Designing a minibinder against an archaeal NusA-like KH domain protein

The site on this archaeal NusA-like KH domain protein mixes hydrocarbon side chains with charged groups and exposed backbone, spread over helices, a strand and a loop. A binder has to cover the nonpolar surface while compensating any polar groups it cuts off from water. All structures and binding effects described here are computed, not measured.

Target sequence: MKITISQEDLQTMALFEKMAKTTVVDYFKSDDELNFVVECRNLSDVIGPQGKRINEIKSRFGHNIKVFKYSPEIKEFTENVLPVPLKTFELSEKQGKKTVMISVEQKDKSLAIGREGKTIKNASALLKRVFGVDEVRLL

Starting sequence of the 70-residue binder: MSKKSSAEKEEILSDLKMLIRYLARRGFPPDAVAEAEELYKKLRKSTGGDSKLFKEFRKLLSEIQTAHSQ

A model of the two together, with the target as the first chain:
Amino acid sequence: MKITISQEDLQTMALFEKMAKTTVVDYFKSDDELNFVVECRNLSDVIGPQGKRINEIKSRFGHNIKVFKYSPEIKEFTENVLPVPLKTFELSEKQGKKTVMISVEQKDKSLAIGREGKTIKNASALLKRVFGVDEVRLL
Amino acid sequence: MSKKSSAEKEEILSDLKMLIRYLARRGFPPDAVAEAEELYKKLRKSTGGDSKLFKEFRKLLSEIQTAHSQ
């Protein structure tokens, strides 16, 4: 298992839950950004009107914050963490290795990958952390 | 009993509650979840000697941090 959790991480998650009035499923810091996976009915409740709540939280933590809606369904979660709709989704499990293979419309490929691949790398990290996915392939 | 010792106990109880939920949701082995739950129960009901239980908490976090596979 590749996941570690510190006391500081636990306290960061707890503070975010208090301020955002939500349940945090996972948290990690990457590229000086704080990433929260949350259990909520609507992500807008976490963000607040005109982004007021999330901006207050950003100010309190001193870092940019990204929030992703948790789903117990891996396809739905994948859709929640990407900025564009999926065209296809397949999950393959061979010899204990989980591979998610996705495609998007050609016009959306650049957005799905992101600058220097940061968007697809972050989605891969989220899928690895939450669902134990070993590899994400954008077809 | 000192105010700092009582404050540390409450902090660790809160941290343990979060840890238990996190481990369960992240699919850690049931033994790891059970160890965290047992420590929470011990600390919640403790009437003294909490420093040993605080040490157990720090050891548990260290073991989790080193348990991931390559």

The binder meets the target with its first and third helices. Each variant is made from the current lead, the best design so far, and compared with it.

For Asp15Gln, Tyr22Trp and Phe28Tyr together, the prediction is an increase in binding, and all three are carried forward. Tyr22 lay against target Ile5 and Met13, whereas the larger tryptophan covers Ile3, Thr4 and Ile5 and hydrogen bonds to target Asp26. Gln15 keeps a hydrogen bond to target Gln7, gives up one to Gln11 and gains contact with Leu10. Tyr28 only grazes the target. The indole's combination of a broad face and an NH donor may explain the gain, but the changes are not separated.

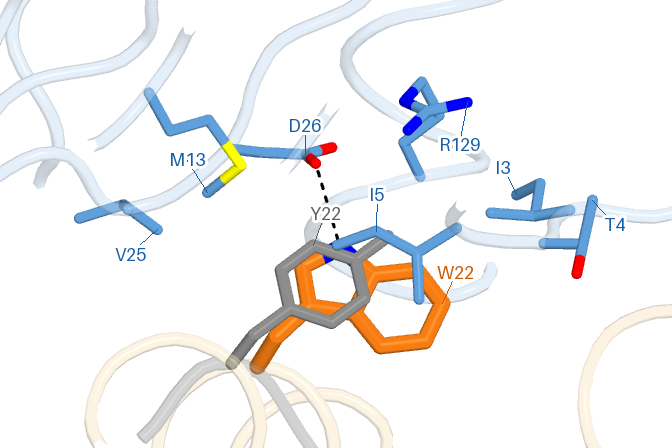
Tyr22Trp near target Ile3, Thr4, Ile5 and Asp26, with the old side chain gray, the new one orange and target residues blue. Only one of the repeated predictions is pictured each time, with dashes for its possible hydrogen bonds; the text counts only contacts that most of the models share.

The Arg25Phe variant comes out ahead in predicted affinity and becomes the current lead. In the first helix, arginine touched target Val25 and formed a salt bridge with Glu39. Phenylalanine gives up that bridge and rests on target Val25, Asp26, Tyr70 and Val130. Covering this largely nonpolar patch seems to be worth more here than the ion pair.

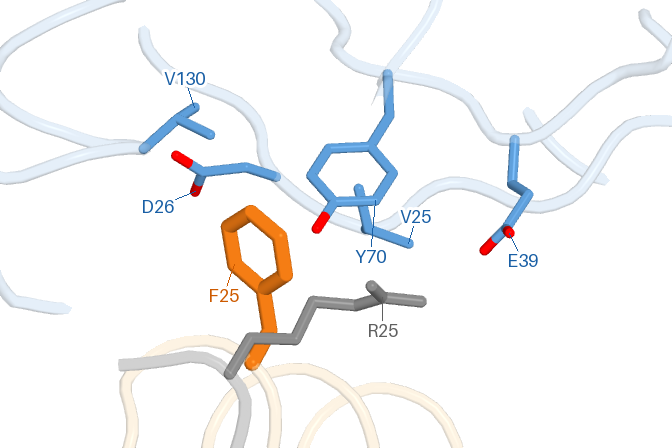
Arg25Phe among target Val25, Asp26, Glu39, Tyr70 and Val130.

With Arg21Ile, Phe57Ile and Ile64Leu, the binder is expected to bind far less readily. No reliable bound arrangement emerges, so the new contacts are unknown. Arg21 had paired with target Glu17, leaned on Thr23 and hydrogen bonded to the Val24 backbone. Isoleucine can supply neither polar interaction, a plausible cause, although the third helix changes too.

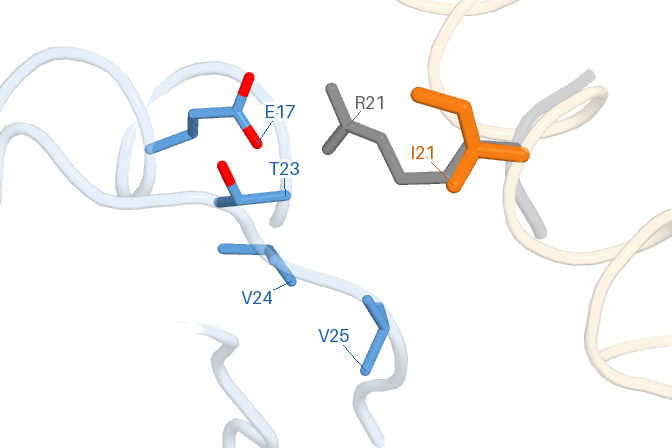
Arg21Ile, overlaid on the earlier design's pose, beside target Glu17, Thr23 and Val24.

With Met18Val, predicted affinity stays about where it was, and the lead is unchanged. Valine retains methionine's contacts with Leu10, Met13 and Ala14 on the target helix but no longer reaches Glu17. A short nonpolar side chain appears sufficient.

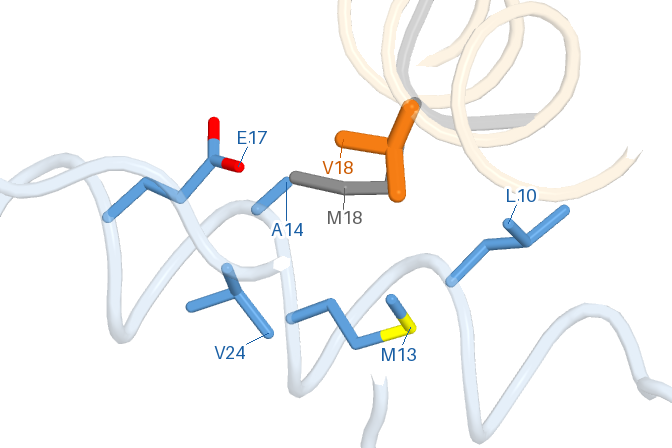
Met18Val facing target Leu10, Met13, Ala14 and Glu17.

Combining Phe25Trp, Phe57Tyr and Leu61Asn greatly hurts modelled binding. Tryptophan touches the same target residues as Phe25. In the third helix, however, Tyr57 loses target Leu10, and Asn61 only skims the Gln7 and Leu10 surface that leucine covered. Binder Arg26 also loses its salt bridge to target Asp26. Poorer nonpolar packing probably contributes.

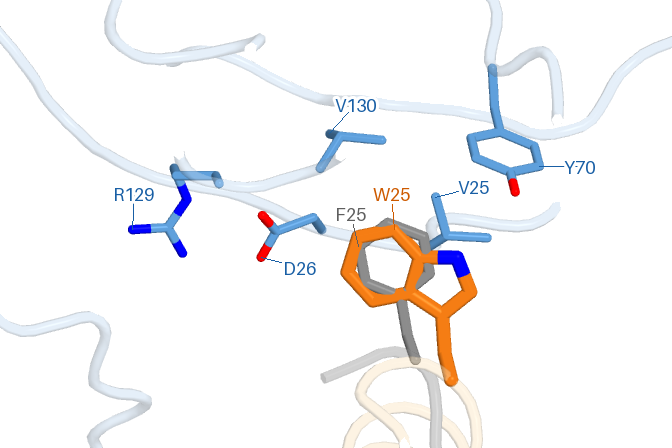
Phe25Trp beside target Val25, Asp26, Tyr70 and Val130.

Applied to the current lead, Met18Val, Arg26His and His68Ala favor predicted binding, and all three are kept. Arg26 paired with target Asp26 and bonded to the Arg129 backbone, but also sat near the positive charge of Arg129. Histidine keeps contact with target Ile3 and hydrogen bonds to Asp26, presumably without that repulsion. Ala68 settles against target Thr4, where histidine had no stable contact, and binder Tyr28 now bonds to the target's Ile3 backbone. Since Met18Val alone was neutral, the gain likely involves one or both of the other changes.

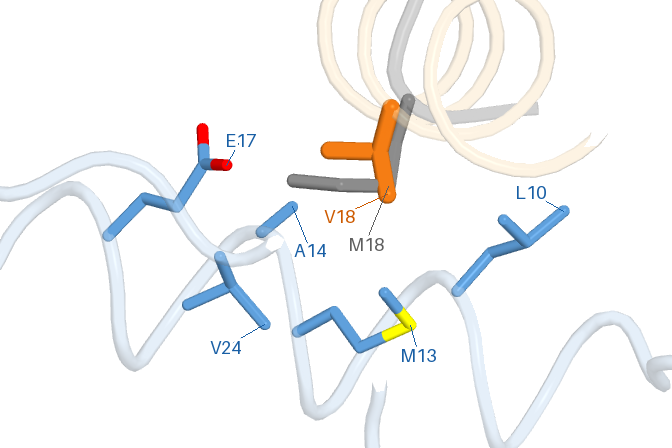
Met18Val against target Leu10, Met13 and Ala14.

For Phe57Leu, the prediction is essentially no change in binding, so phenylalanine stays. Its ring lay on target Gln7 and Leu10, while leucine merely brushes Gln7. Binder Gln65 gains contact with target Thr4. The ring's packing seems dispensable in this setting.

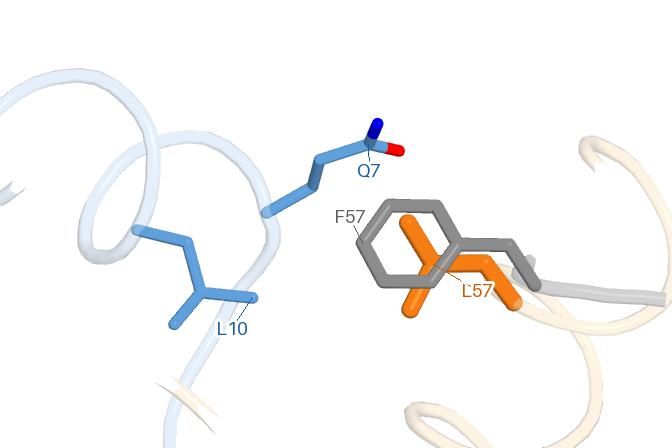
Phe57Leu beside target Gln7 and Leu10.

The His26Asn variant comes out behind in computed affinity. Asparagine still touches target Ile3 but loses the hydrogen bond to Asp26. Its amide can donate such a bond in principle, so histidine's reach or shape probably fits this spot better.

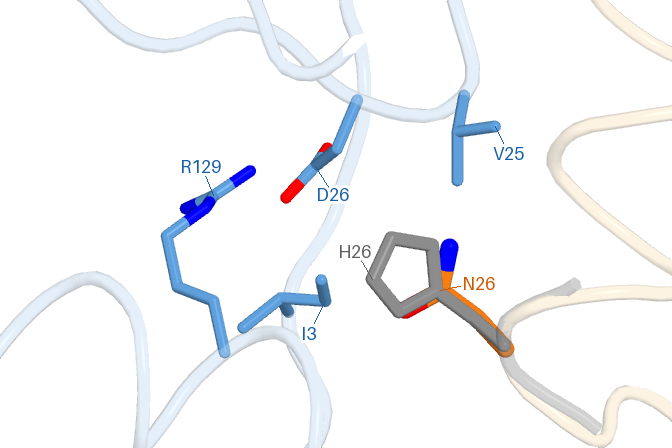
His26Asn near target Ile3, Asp26 and Arg129.

Carrying Arg21Trp, Phe25Asp and Gln65Glu, the binder is predicted to bind much less readily, and no dependable complex is obtained. The changes remove Arg21's salt bridge, Phe25's nonpolar face and the amide with which Gln65 bonded to the target's Ile5 backbone. Aspartate would also bring negative charge near target Asp26 and Glu39. Any of these could contribute.

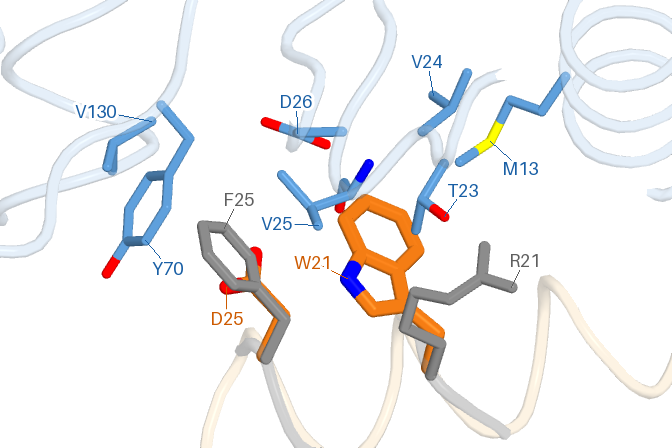
Arg21Trp and Phe25Asp, overlaid on the earlier design's pose, near target Thr23, Val24, Val25, Asp26 and Tyr70.

With Phe25Trp, Leu61Thr and Ala68Ile, expected affinity falls sharply. Trp25 keeps target Val25 and Tyr70 but misses Val130, and the short Thr61 hardly reaches Gln7 and Leu10. Ile68 extends contact from target Thr4 to Lys2 and Ile3, while binder Gln65 loses its backbone hydrogen bond. Both tryptophan variants at position 25 also replace Leu61, so the bulkier ring cannot be judged separately.

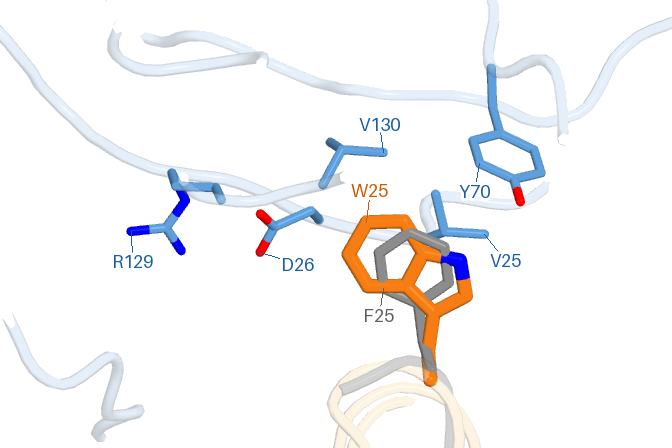
Phe25Trp near target Val25, Tyr70 and Val130.

Together, His26Phe, Tyr28Phe and Ala68Asp hurt predicted binding. Phe26 lies against target Ile3 and Asp26 but has no donor for the carboxylate. Phe28, in the binder's loop, lacks the hydroxyl that bonded to the target's Ile3 backbone, and Asp68 leaves target Thr4, only grazing Lys2. The loss may reflect a poorer match all along this end of the target.

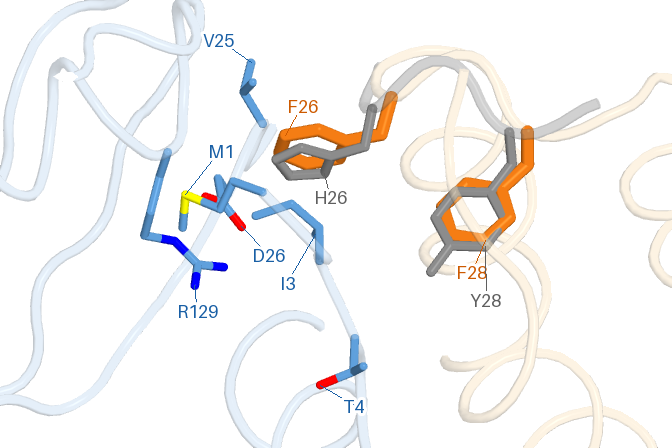
His26Phe and Tyr28Phe near target Ile3, Thr4 and Asp26.

Applied to the current lead, Ser14Thr, His26Phe and Leu61Gly strongly disfavor modelled binding. Threonine, like serine, scarcely meets target Ala14, and Phe26 again cannot hydrogen bond to target Asp26. Glycine removes Leu61's packing and may destabilize the third helix. Binder Gln15 and Gln65 also lose their hydrogen bonds, suggesting a wider loosening.

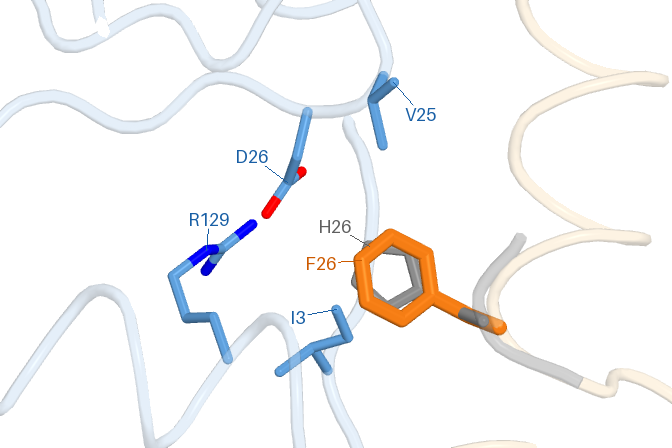
His26Phe beside target Ile3, Asp26 and Arg129.

For Ser5Glu, Val18Ile and Phe25Arg, the prediction is little change in binding, and none is adopted. Position 5 stays off the interface, and Ile18 adds contact with target Glu17. Arg25 loses target Val130 but lies along Val25 and Tyr70, hydrogen bonding to the latter. Binder His26 now touches target Asp26 without a hydrogen bond. Given phenylalanine's earlier advantage, the new contacts may be offsetting the losses.

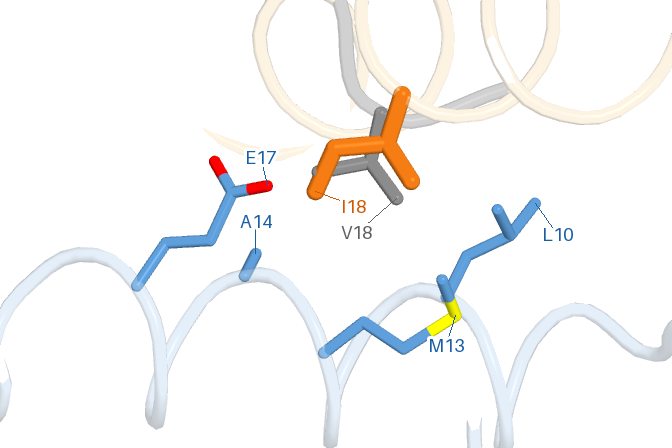
Val18Ile against target Leu10, Met13, Ala14 and Glu17.

The Gln65Glu variant comes out about even in predicted affinity and is set aside. Glutamate loses the hydrogen bond to the target's Ile5 backbone and only brushes Thr4. That bond seems to add little, which points to positions 21 and 25 in the earlier combination containing Gln65Glu.

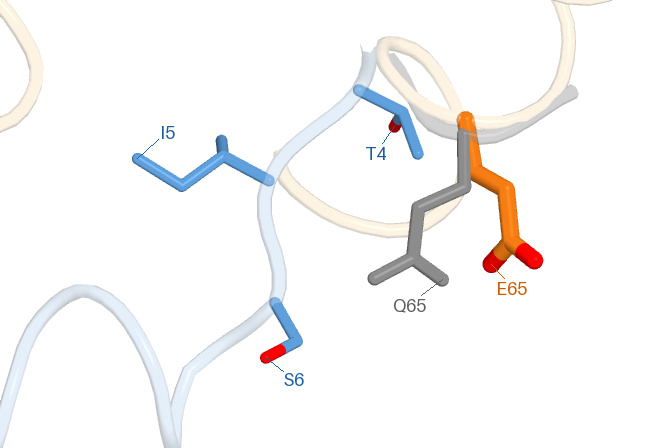
Gln65Glu near target Thr4, Ile5 and Ser6.

With Gln15Leu, Tyr28Phe and Gln65Arg, the binder is expected to bind much as before, and the lead stands. Leucine replaces the hydrogen bond to target Gln7 with packing across Gln7, Leu10 and Gln11, and binder Glu11 bonds to target Gln11. Positions 28 and 65 both lose their bonds to the target backbone. Either those bonds matter little or the new contacts compensate.

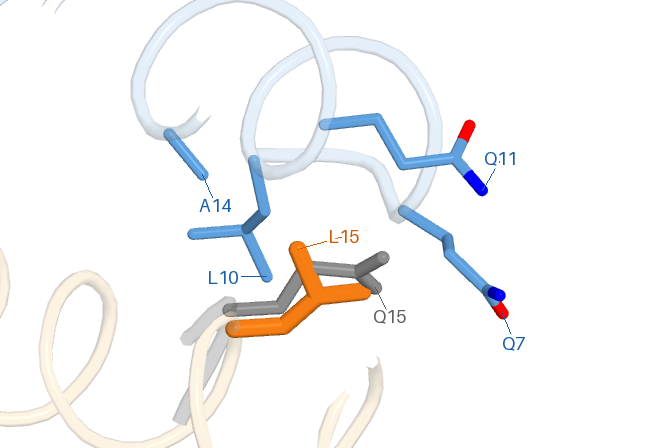
Gln15Leu against target Gln7, Leu10 and Gln11.

With Gln15Ser, Phe25Arg and Gln65Arg, computed affinity falls. Serine retains only target Leu10, and Arg65 loses the bond to the target's Ile5 backbone. Arg25 now pairs with target Glu39, leaving Tyr70 and Val130. Binder Arg21 and His26 lose their hydrogen bonds to target Val24 and Asp26. The salt bridge, even with new contacts from binder Glu11, apparently cannot repay these losses.

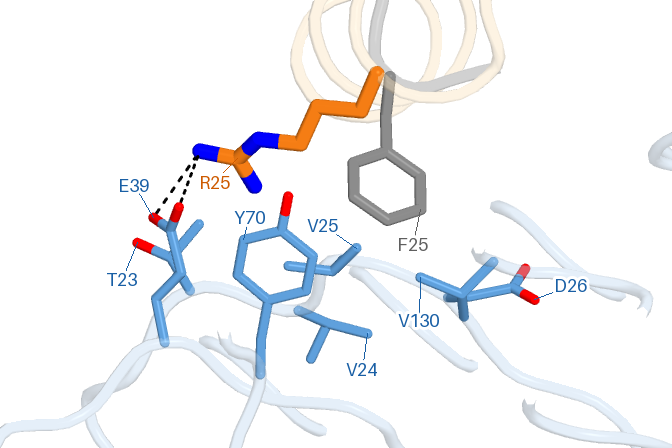
Phe25Arg among target Val25, Glu39, Tyr70 and Val130.

The Leu61Asn change alone hurts predicted binding. Asparagine keeps contact with target Gln7 and gains a hydrogen bond to the Ile5 backbone, but loses Leu10. Nonpolar coverage appears to matter more here, consistent with the declines in the combinations that replaced Leu61.

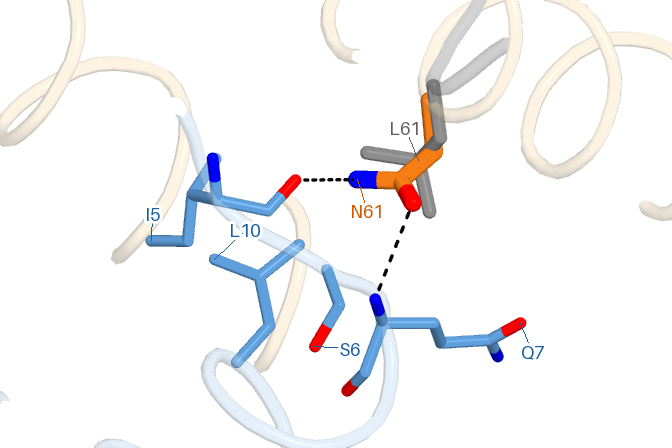
Leu61Asn beside target Ile5, Gln7 and Leu10.

Applied to the current lead, Ser5Glu is about neutral for modelled binding and is not kept. Neither side chain makes lasting contact with the target, so the added charge probably just faces solvent.

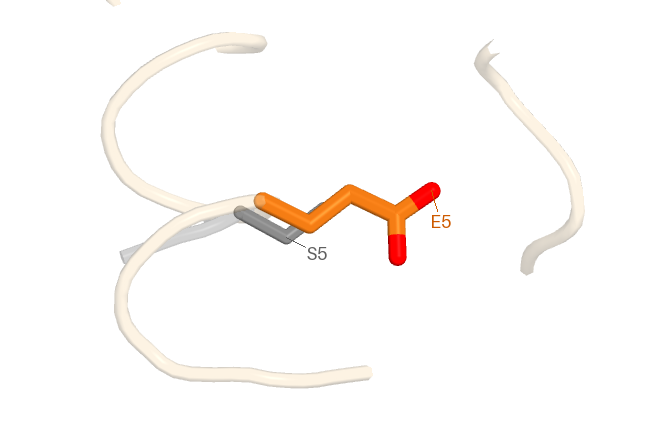
Ser5Glu, with no target residue close enough to be drawn.

For Arg21Tyr, Phe25Tyr and Ala67Tyr, the prediction is a large decrease in binding. Tyr21 keeps target Thr23 but loses the interactions with Glu17 and the Val24 backbone. Tyr25 loses target Val130, and Tyr67 finds no stable partner. The binder shifts on the target, with His26 losing its hydrogen bond and Phe57 leaving target Leu10. Every replacement of Arg21 accompanies a large decline, suggesting an anchoring role, though none is tested alone.

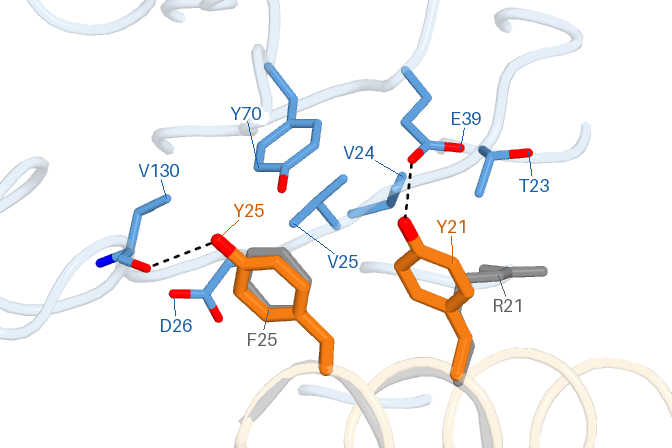
Arg21Tyr and Phe25Tyr near target Thr23, Val24, Val25, Tyr70 and Val130.

The best design carries Asp15Gln, Met18Val, Tyr22Trp, Arg25Phe, Arg26His, Phe28Tyr and His68Ala. It is predicted to bind far better than the starting design, with a confidently modelled interface.

Final sequence: MSKKSSAEKEEILSQLKVLIRWLAFHGYPPDAVAEAEELYKKLRKSTGGDSKLFKEFRKLLSEIQTAASQ

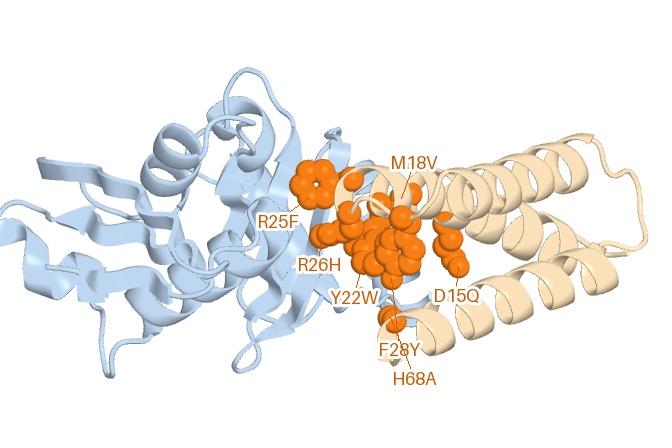
The final complex, with the target pale blue, the binder pale orange and side chains that differ from the start as orange spheres.

The predictions favor nonpolar coverage supported by well-placed polar groups. Single changes support phenylalanine at binder position 25, over target Val25, Tyr70 and Val130; leucine at 61, over target Gln7 and Leu10; and histidine at 26, beside target Asp26. Combined changes support Arg21 against target Glu17 and the Val24 backbone, Trp22 across the target's N-terminal loop, and a small Ala68 against target Thr4.

Position 18 accepts several nonpolar side chains, 57 accepts leucine, and 15 appears to suit glutamine or leucine. The backbone hydrogen bonds from Tyr28 and Gln65 seem optional. The predictions argue against small or polar residues at 61, asparagine or phenylalanine at 26, replacing Arg21 with a nonpolar or aromatic residue, and trading the packing at 25 for a salt bridge to target Glu39.